The target is a bacterial TfoX C-terminal domain-containing protein.

Target sequence: MRDKSAHLGSCIEKETAMLNIGPTSRTWLAEVGIATVEDLRRAGVVTVWRMVKERQPKATLNLLWGLEGAATGRDWRAIDTARKAELKQAALRM

Starting nanobody, numbered sequentially along its chain: DVQLVESGGGLVQPGGSLRLSCAASESLSSIGAVAWYRQGPGEQRELVAVIIFNGNTAYADSVKGRFTISRDNAKNMVYLLMSNLRPEDTAVYYCNRDSSSPWGQGTQVTVSS

Here is the predicted structure of the unmutated complex.
Amino acid sequence: MRDKSAHLGSCIEKETAMLNIGPTSRTWLAEVGIATVEDLRRAGVVTVWRMVKERQPKATLNLLWGLEGAATGRDWRAIDTARKAELKQAALRM
Amino acid sequence: DVQLVESGGGLVQPGGSLRLSCAASESLSSIGAVAWYRQGPGEQRELVAVIIFNGNTAYADSVKGRFTISRDNAKNMVYLLMSNLRPEDTAVYYCNRDSSSPWGQGTQVTVSS
């Protein structure tokens, strides 16, 4: 029982639950083959956002912030302005 | 650490086809994503196509339906098959795992009648 948070594998739990990512976005991620935080980290946050945006015109930069937060284990509102600018620039170079 | 080397560029007429190759120095299975970029004269480098570890892909709007990215893990190769080429596709093409990695020399594609 000591390890209830750890028995769920807090790493694994966060990877499968994807912090900041709601049900609709989870569906979009599944459509591009991203099921876990580890998948997201392997493919890259900007890459995954571009793949989702190609299929889902409604996807916005808010999803990009959510993906960055999920990949780094933090709330998307905690991502600073400079980092958001870097992500936006990378995502929109298409 | 990982080196990606582009090849396969050349001169082609509008409507023609070319296949670009990207040779990886390490196993592709350890690389989460590989993308092709291009840079035309006086322009910034732009993403063209990407393929990730599970085989899923995405494309810039300007090349959808004409370009196909693929990978061969056994040969450690990523390919970009370019069809129905247009003069606007003229650029140096680069493959890279992300924009923060060092860029190679690229391979020139010239589409001209």

All structures and binding effects described here come from prediction, not from experiment.

The first design changes L to I at position 28 in CDR1 and A to I at position 58 in CDR2. L28 has no steady contact, while A58 rests on target M51. The pair ranks level with the starting sequence, which remains the template. I28 stays free, I58 reaches target T47, R50, M51, E54 and M94, and binder N54 gains a hydrogen bond to the target's V32 backbone. The broader contact brings no predicted gain.

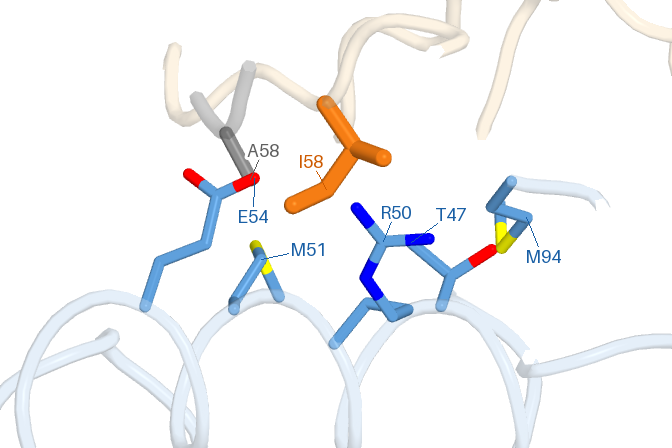
A to I at position 58 near target T47, R50, M51, E54 and M94, with the old side chain gray, the new one orange and target residues blue. The close-ups each come from a single predicted structure, whose polar contacts are dashed; the description keeps to bonds found in a majority of the models.

Next come G to L at position 32 in CDR1 and F to M at position 53 in CDR2. G32 grazes target R42 and A43, and F53 packs against target I34, D39, R42 and A43. The calculation strongly disfavors this design and finds no reliable pose. Leucine may crowd a tight spot, or flexible methionine may poorly replace the flat ring.

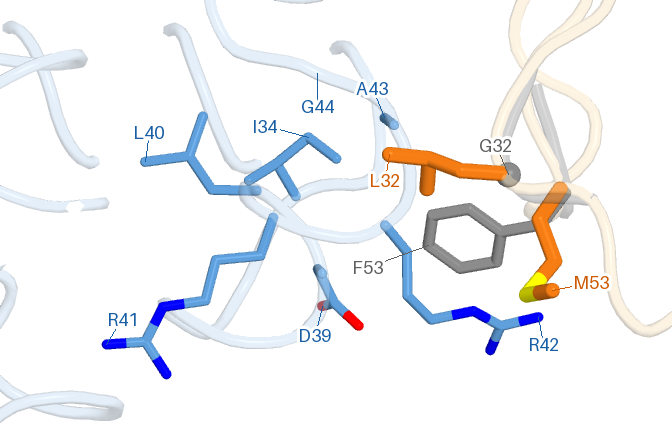
G to L at position 32 and F to M at position 53, overlaid on the template's pose near target I34, D39, R42 and A43.

A to I at position 33 in CDR1 is paired with Y to N at position 59 in CDR2. A33 lightly touches target R42, A43 and T47, and the Y59 backbone hydrogen-bonds to target E54. The result is a far poorer predicted binder, with an uncertain placement. Added bulk at position 33 is a possible cause, though losing the tyrosine could also matter.

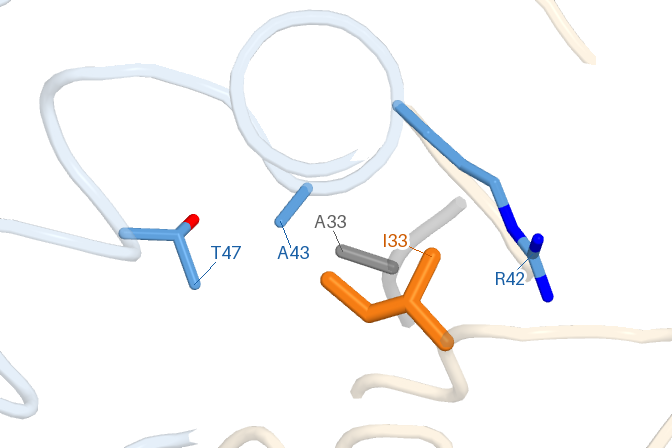
A to I at position 33 beside target R42, A43 and T47.

Another design takes F to V at position 53 and N to F at position 56. F53 covers the target patch around A43, while N56 lies against target V32 and hydrogen-bonds to its backbone. It scores far below the template and yields no dependable complex. Valine may be too short for the patch, and phenylalanine may be too bulky beside V32.

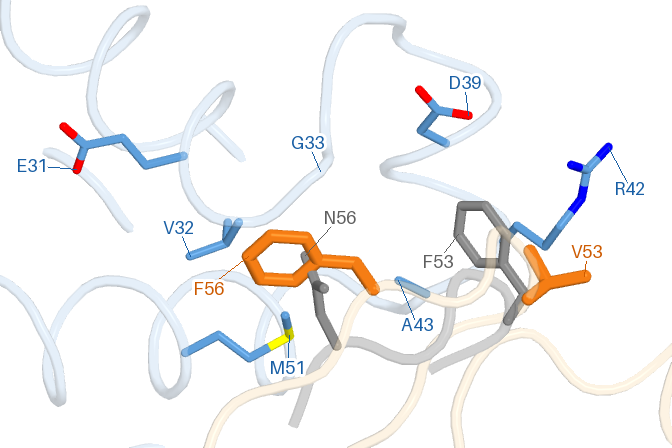
F to V at position 53 and N to F at position 56, with target V32, D39, R42, A43 and M51.

F to N at position 53 comes with T to A at position 57. The ring lies on target I34 and its helical neighbors, whereas T57 only brushes target M51 and E54. This combination ranks much lower, without a credible pose. A small polar amide probably cannot replace the ring's nonpolar surface.

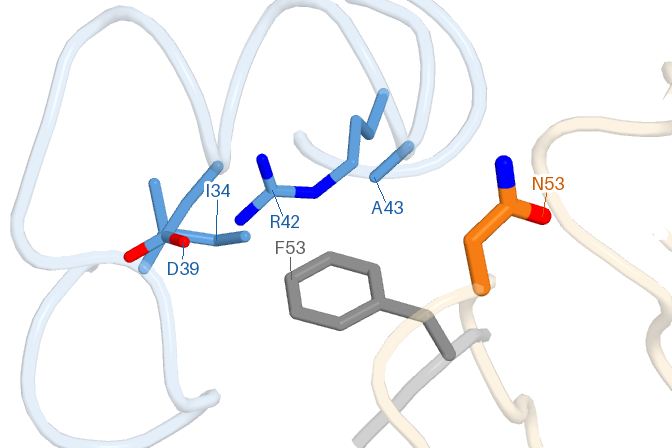
F to N at position 53 near target I34, D39, R42 and A43.

The next substitutions are S to T at position 29 in CDR1 and A to S at position 58. The S29 backbone hydrogen-bonds to target R42, and A58 sits on target M51. The calculation is indifferent, so the template stays. T29 keeps the bond, which needs no particular side chain, and S58 still rests on M51.

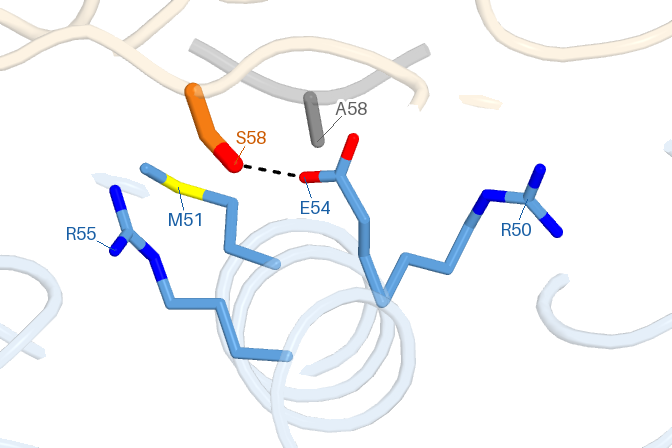
A to S at position 58 among target R50, M51, E54 and R55.

F to L at position 53 is combined with T to D at position 57, replacing the ring over target R42 and A43 and the threonine that skims target M51 and E54. The pair is computed to be highly unfavorable, and its pose is unresolved. Leucine may lack the necessary shape, while aspartate could be repelled by E54.

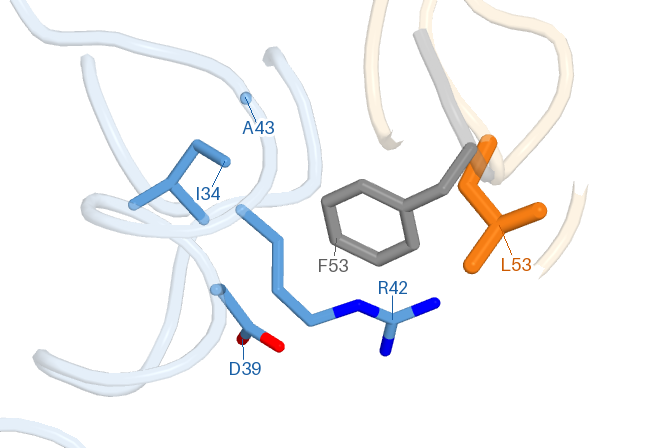
F to L at position 53 facing target I34, D39, R42 and A43.

A to N at position 58 and Y to K at position 59 alter neighbors that pack on target M51 and bond through the backbone to target E54, respectively. This design ranks lower. N58 keeps the packing and adds a hydrogen bond to the M51 backbone, but K59 only grazes E54, and binder D61 now lies near that like-charged residue. The lost bond and the repulsion may outweigh the gain.

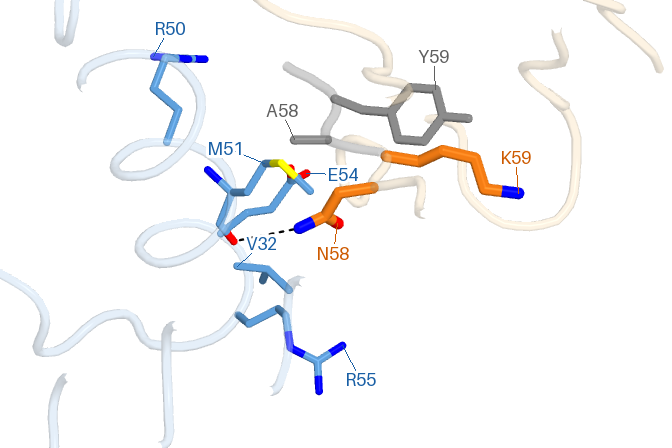
A to N at position 58 and Y to K at position 59, with target R50, M51, E54 and R55.

G to Y at position 32 accompanies Y to H at position 59. The glycine is just within reach of target R42 and A43, and the tyrosine's backbone bonds to target E54. The design scores far below the template, with no trustworthy placement. As with leucine, position 32 may lack room, although histidine's share is unknown.

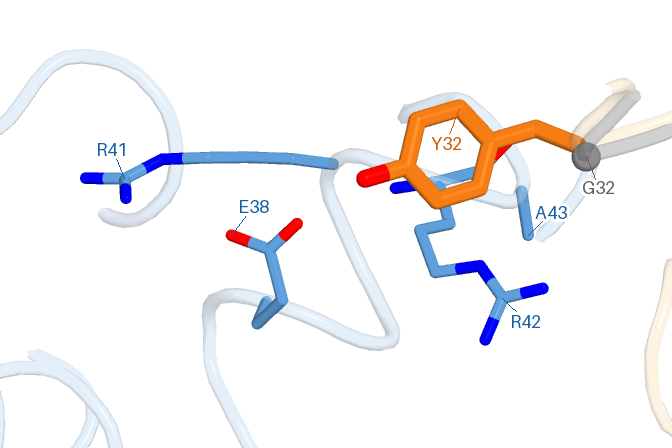
G to Y at position 32, overlaid on the template's pose near target E38, R41, R42 and A43.

F to P at position 53 and Y to G at position 59 remove the ring on target I34, D39, R42 and A43 and change the residue bonded to target E54. The calculation heavily disfavors them and settles on no pose. Besides shedding aromatic surface, they could distort CDR2, since proline restricts a backbone and glycine loosens it.

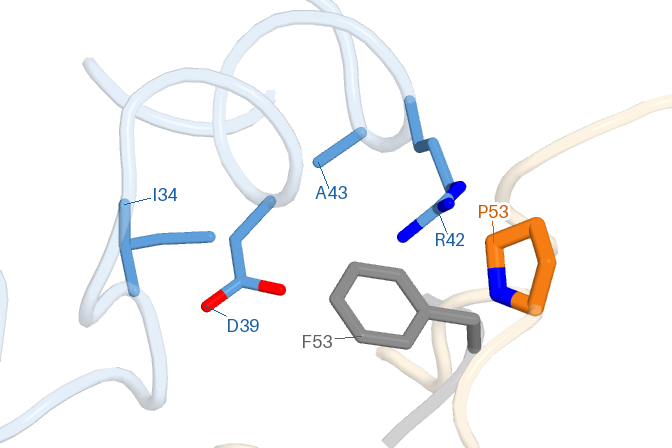
F to P at position 53 beside target I34, D39, R42 and A43.

L to I at position 28 returns, now with A to L at position 58. L28 has no lasting partner, and A58 touches target M51. This is a better predicted binder and becomes the template, carrying both substitutions forward. I28 remains free, while L58 packs against target R50, M51 and E54. The first design differs only in having I58, so leucine's shape appears to matter here, perhaps fitting better against methionine and the nonpolar stems of the charged residues.

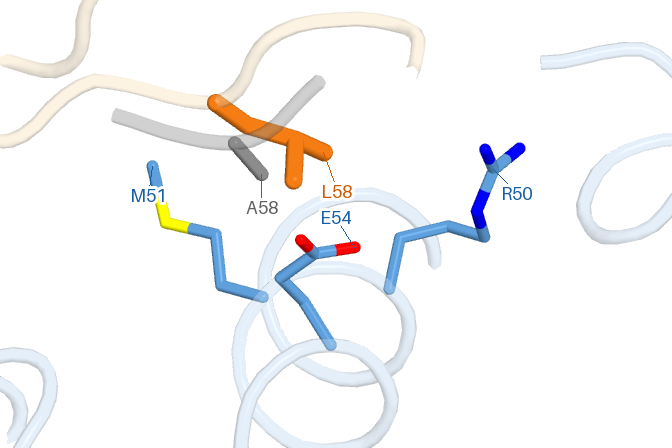
A to L at position 58 against target R50, M51 and E54.

N to M at position 56 and L to I at position 58 follow. N56 hydrogen-bonds to the target's V32 backbone, and L58 lies across target R50, M51 and E54. The design scores about the same, and neither substitution is kept. M56 trades the bond for packing on target V32 and M51, while I58 exchanges E54 for target T47. A gain at one position could be masking a loss at the other.

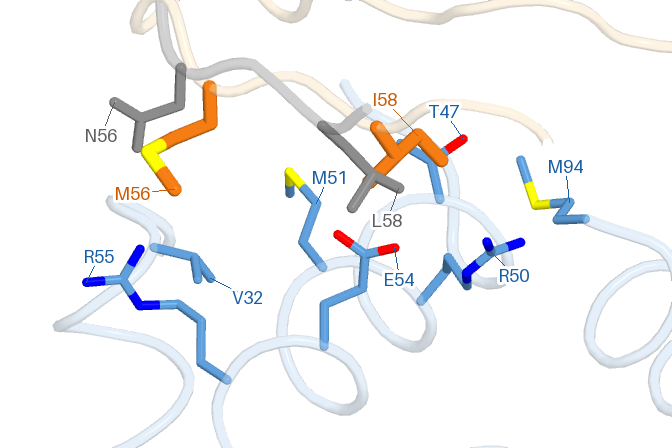
N to M at position 56 and L to I at position 58, with target V32, T47, R50, M51 and E54.

F to A at position 53 is joined by S to V at position 99 in CDR3. F53 fills the target patch around A43, whereas S99 has no stable contact. The pair ranks far lower. A53 only grazes target R42, binder I52 loses its packing on A43, and V99 merely brushes target A90 and R93. This suggests that the ring both supplies contact and helps seat its neighbor.

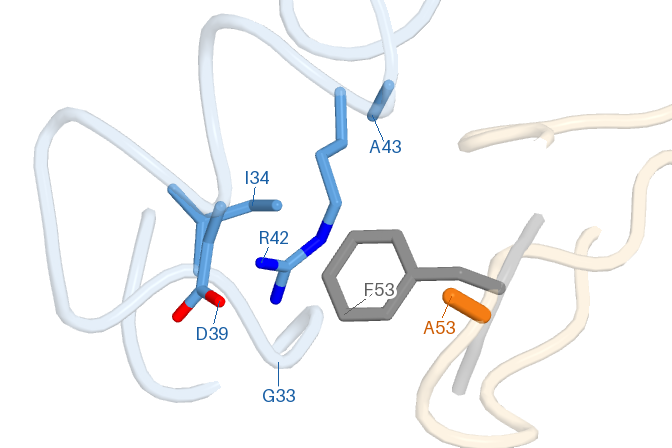
F to A at position 53 near target I34, D39, R42 and A43.

The next design has N to F at position 54 and S to W at position 99. N54 hydrogen-bonds to the target's G33 backbone, and S99 is free. It is computed to be very unfavorable, with no convincing pose. Phenylalanine's side chain cannot make that bond, and either large ring could obstruct the approach.

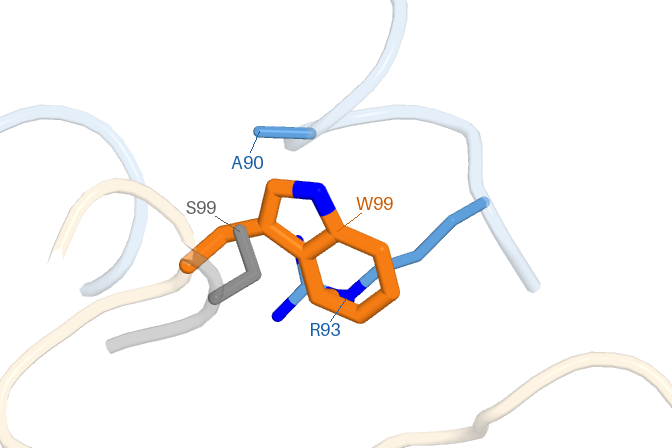
S to W at position 99 near target A90 and R93.

N to T at position 54 and N to A at position 56 replace the asparagines bonded to the backbone of target G33 and V32, respectively. The calculation strongly favors this design, which becomes the template with both substitutions. T54 hydrogen-bonds to the V32 backbone and packs on G33, and A56 rests on target V32 and M51. Binder V50 also gains packing on M51, and the binder's T57 backbone bonds to target R55. The shorter side chains may let CDR2 settle closer, though their separate contributions are unknown.

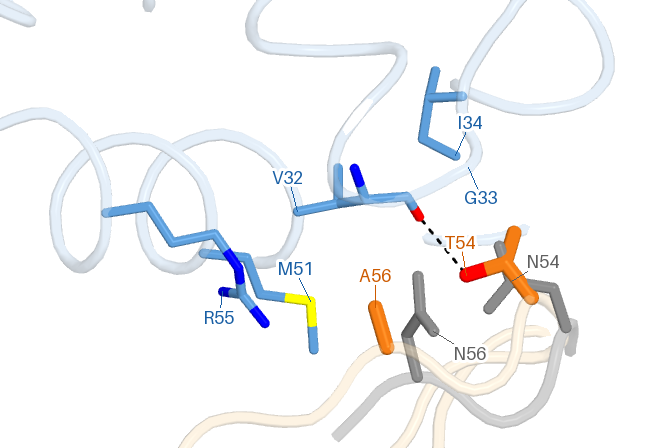
N to T at position 54 and N to A at position 56, with target V32, G33, M51 and R55.

T to F at position 54 is tried with L to W at position 58. T54 engages target V32 and G33, and L58 covers target R50, M51 and E54. This much poorer predicted binder has no reliable pose. The hydroxyl is lost, and either aromatic group may be too large for its site.

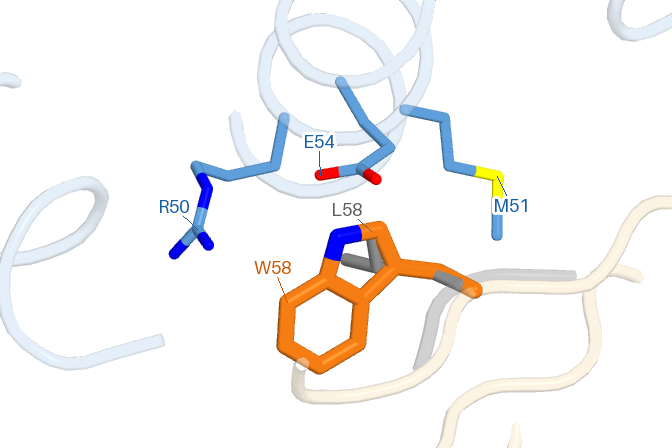
L to W at position 58, overlaid on the template's pose beside target R50, M51 and E54.

T to Q at position 54 and A to V at position 56 enlarge the residues lying on target V32 and G33, and on target V32 and M51. The design scores far below the template. Q54 packs on G33 and bonds to its backbone instead of V32's, while V56 keeps alanine's partners. Such similar contacts do not explain the drop, though extra bulk could hold the loop away.

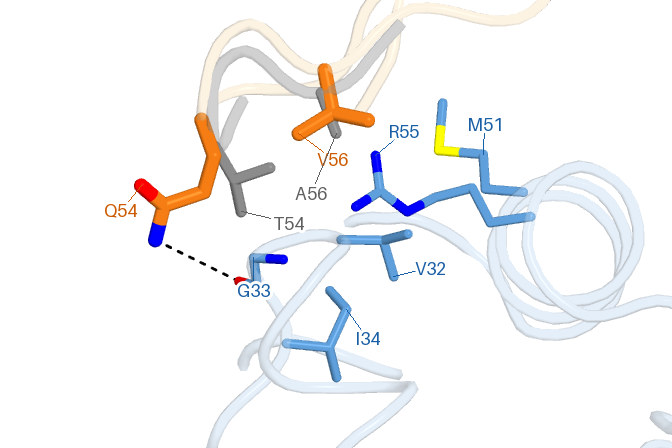
T to Q at position 54 and A to V at position 56, with target V32, G33 and M51.

S to W at position 29 comes with I to H at position 52 in CDR2. The S29 backbone bonds to target R42, and I52 packs on target A43 and M51. The calculation strongly disfavors the pair and cannot place the binder with confidence. Polar histidine may suit this nonpolar spot poorly, or tryptophan may displace CDR1.

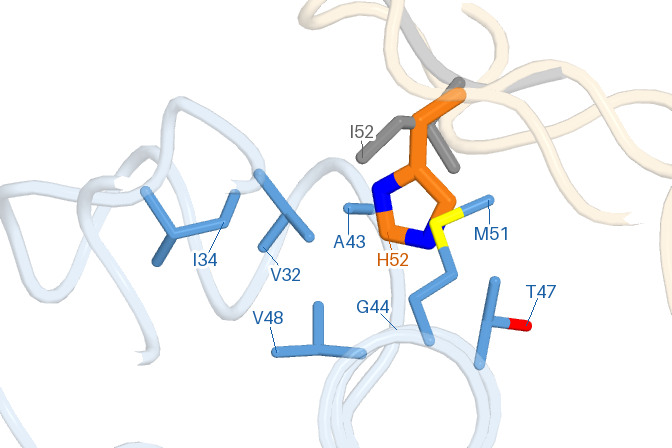
I to H at position 52, overlaid on the template's pose near target A43, T47 and M51.

The best design carries I28, T54, A56 and L58. It ranks far above the starting nanobody and has a confidently predicted interface.

Final sequence: DVQLVESGGGLVQPGGSLRLSCAASESISSIGAVAWYRQGPGEQRELVAVIIFTGATLYADSVKGRFTISRDNAKNMVYLLMSNLRPEDTAVYYCNRDSSSPWGQGTQVTVSS

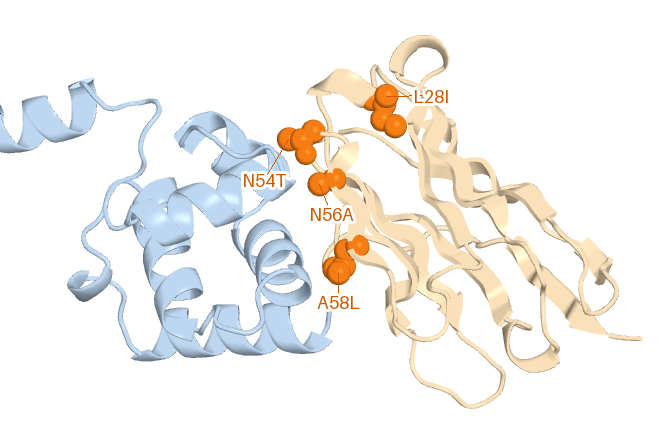
The final complex, with the target pale blue, the binder pale orange and the side chains that differ from the start as orange spheres.

The predictions favor an interface carried by CDR2 against a mostly helical target surface. Binder F53 covers target I34, D39, R42 and A43, and every design replacing it ranks far lower, though always alongside another substitution. Nonpolar V50, I52, A56 and L58 surround target M51, with leucine the preferred residue at position 58. Beside target V32 and G33, the favored pairing is compact: a short hydrogen-bonding threonine at position 54 and alanine at position 56. The backbones of binder S29 and T57 bond to target R42 and R55. In the framework, L47 packs on target M94 and K64 forms a salt bridge with target E54, although binder D61 remains near that same negative charge.

The calculations argue against giving up F53, enlarging binder G32 or A33, replacing Y59, putting histidine at position 52, or adding aromatic bulk at positions 29, 54, 56, 58 and 99, with the caution that each is seen only in paired substitutions. They favor side chains that fit closely over those that simply touch more of the target.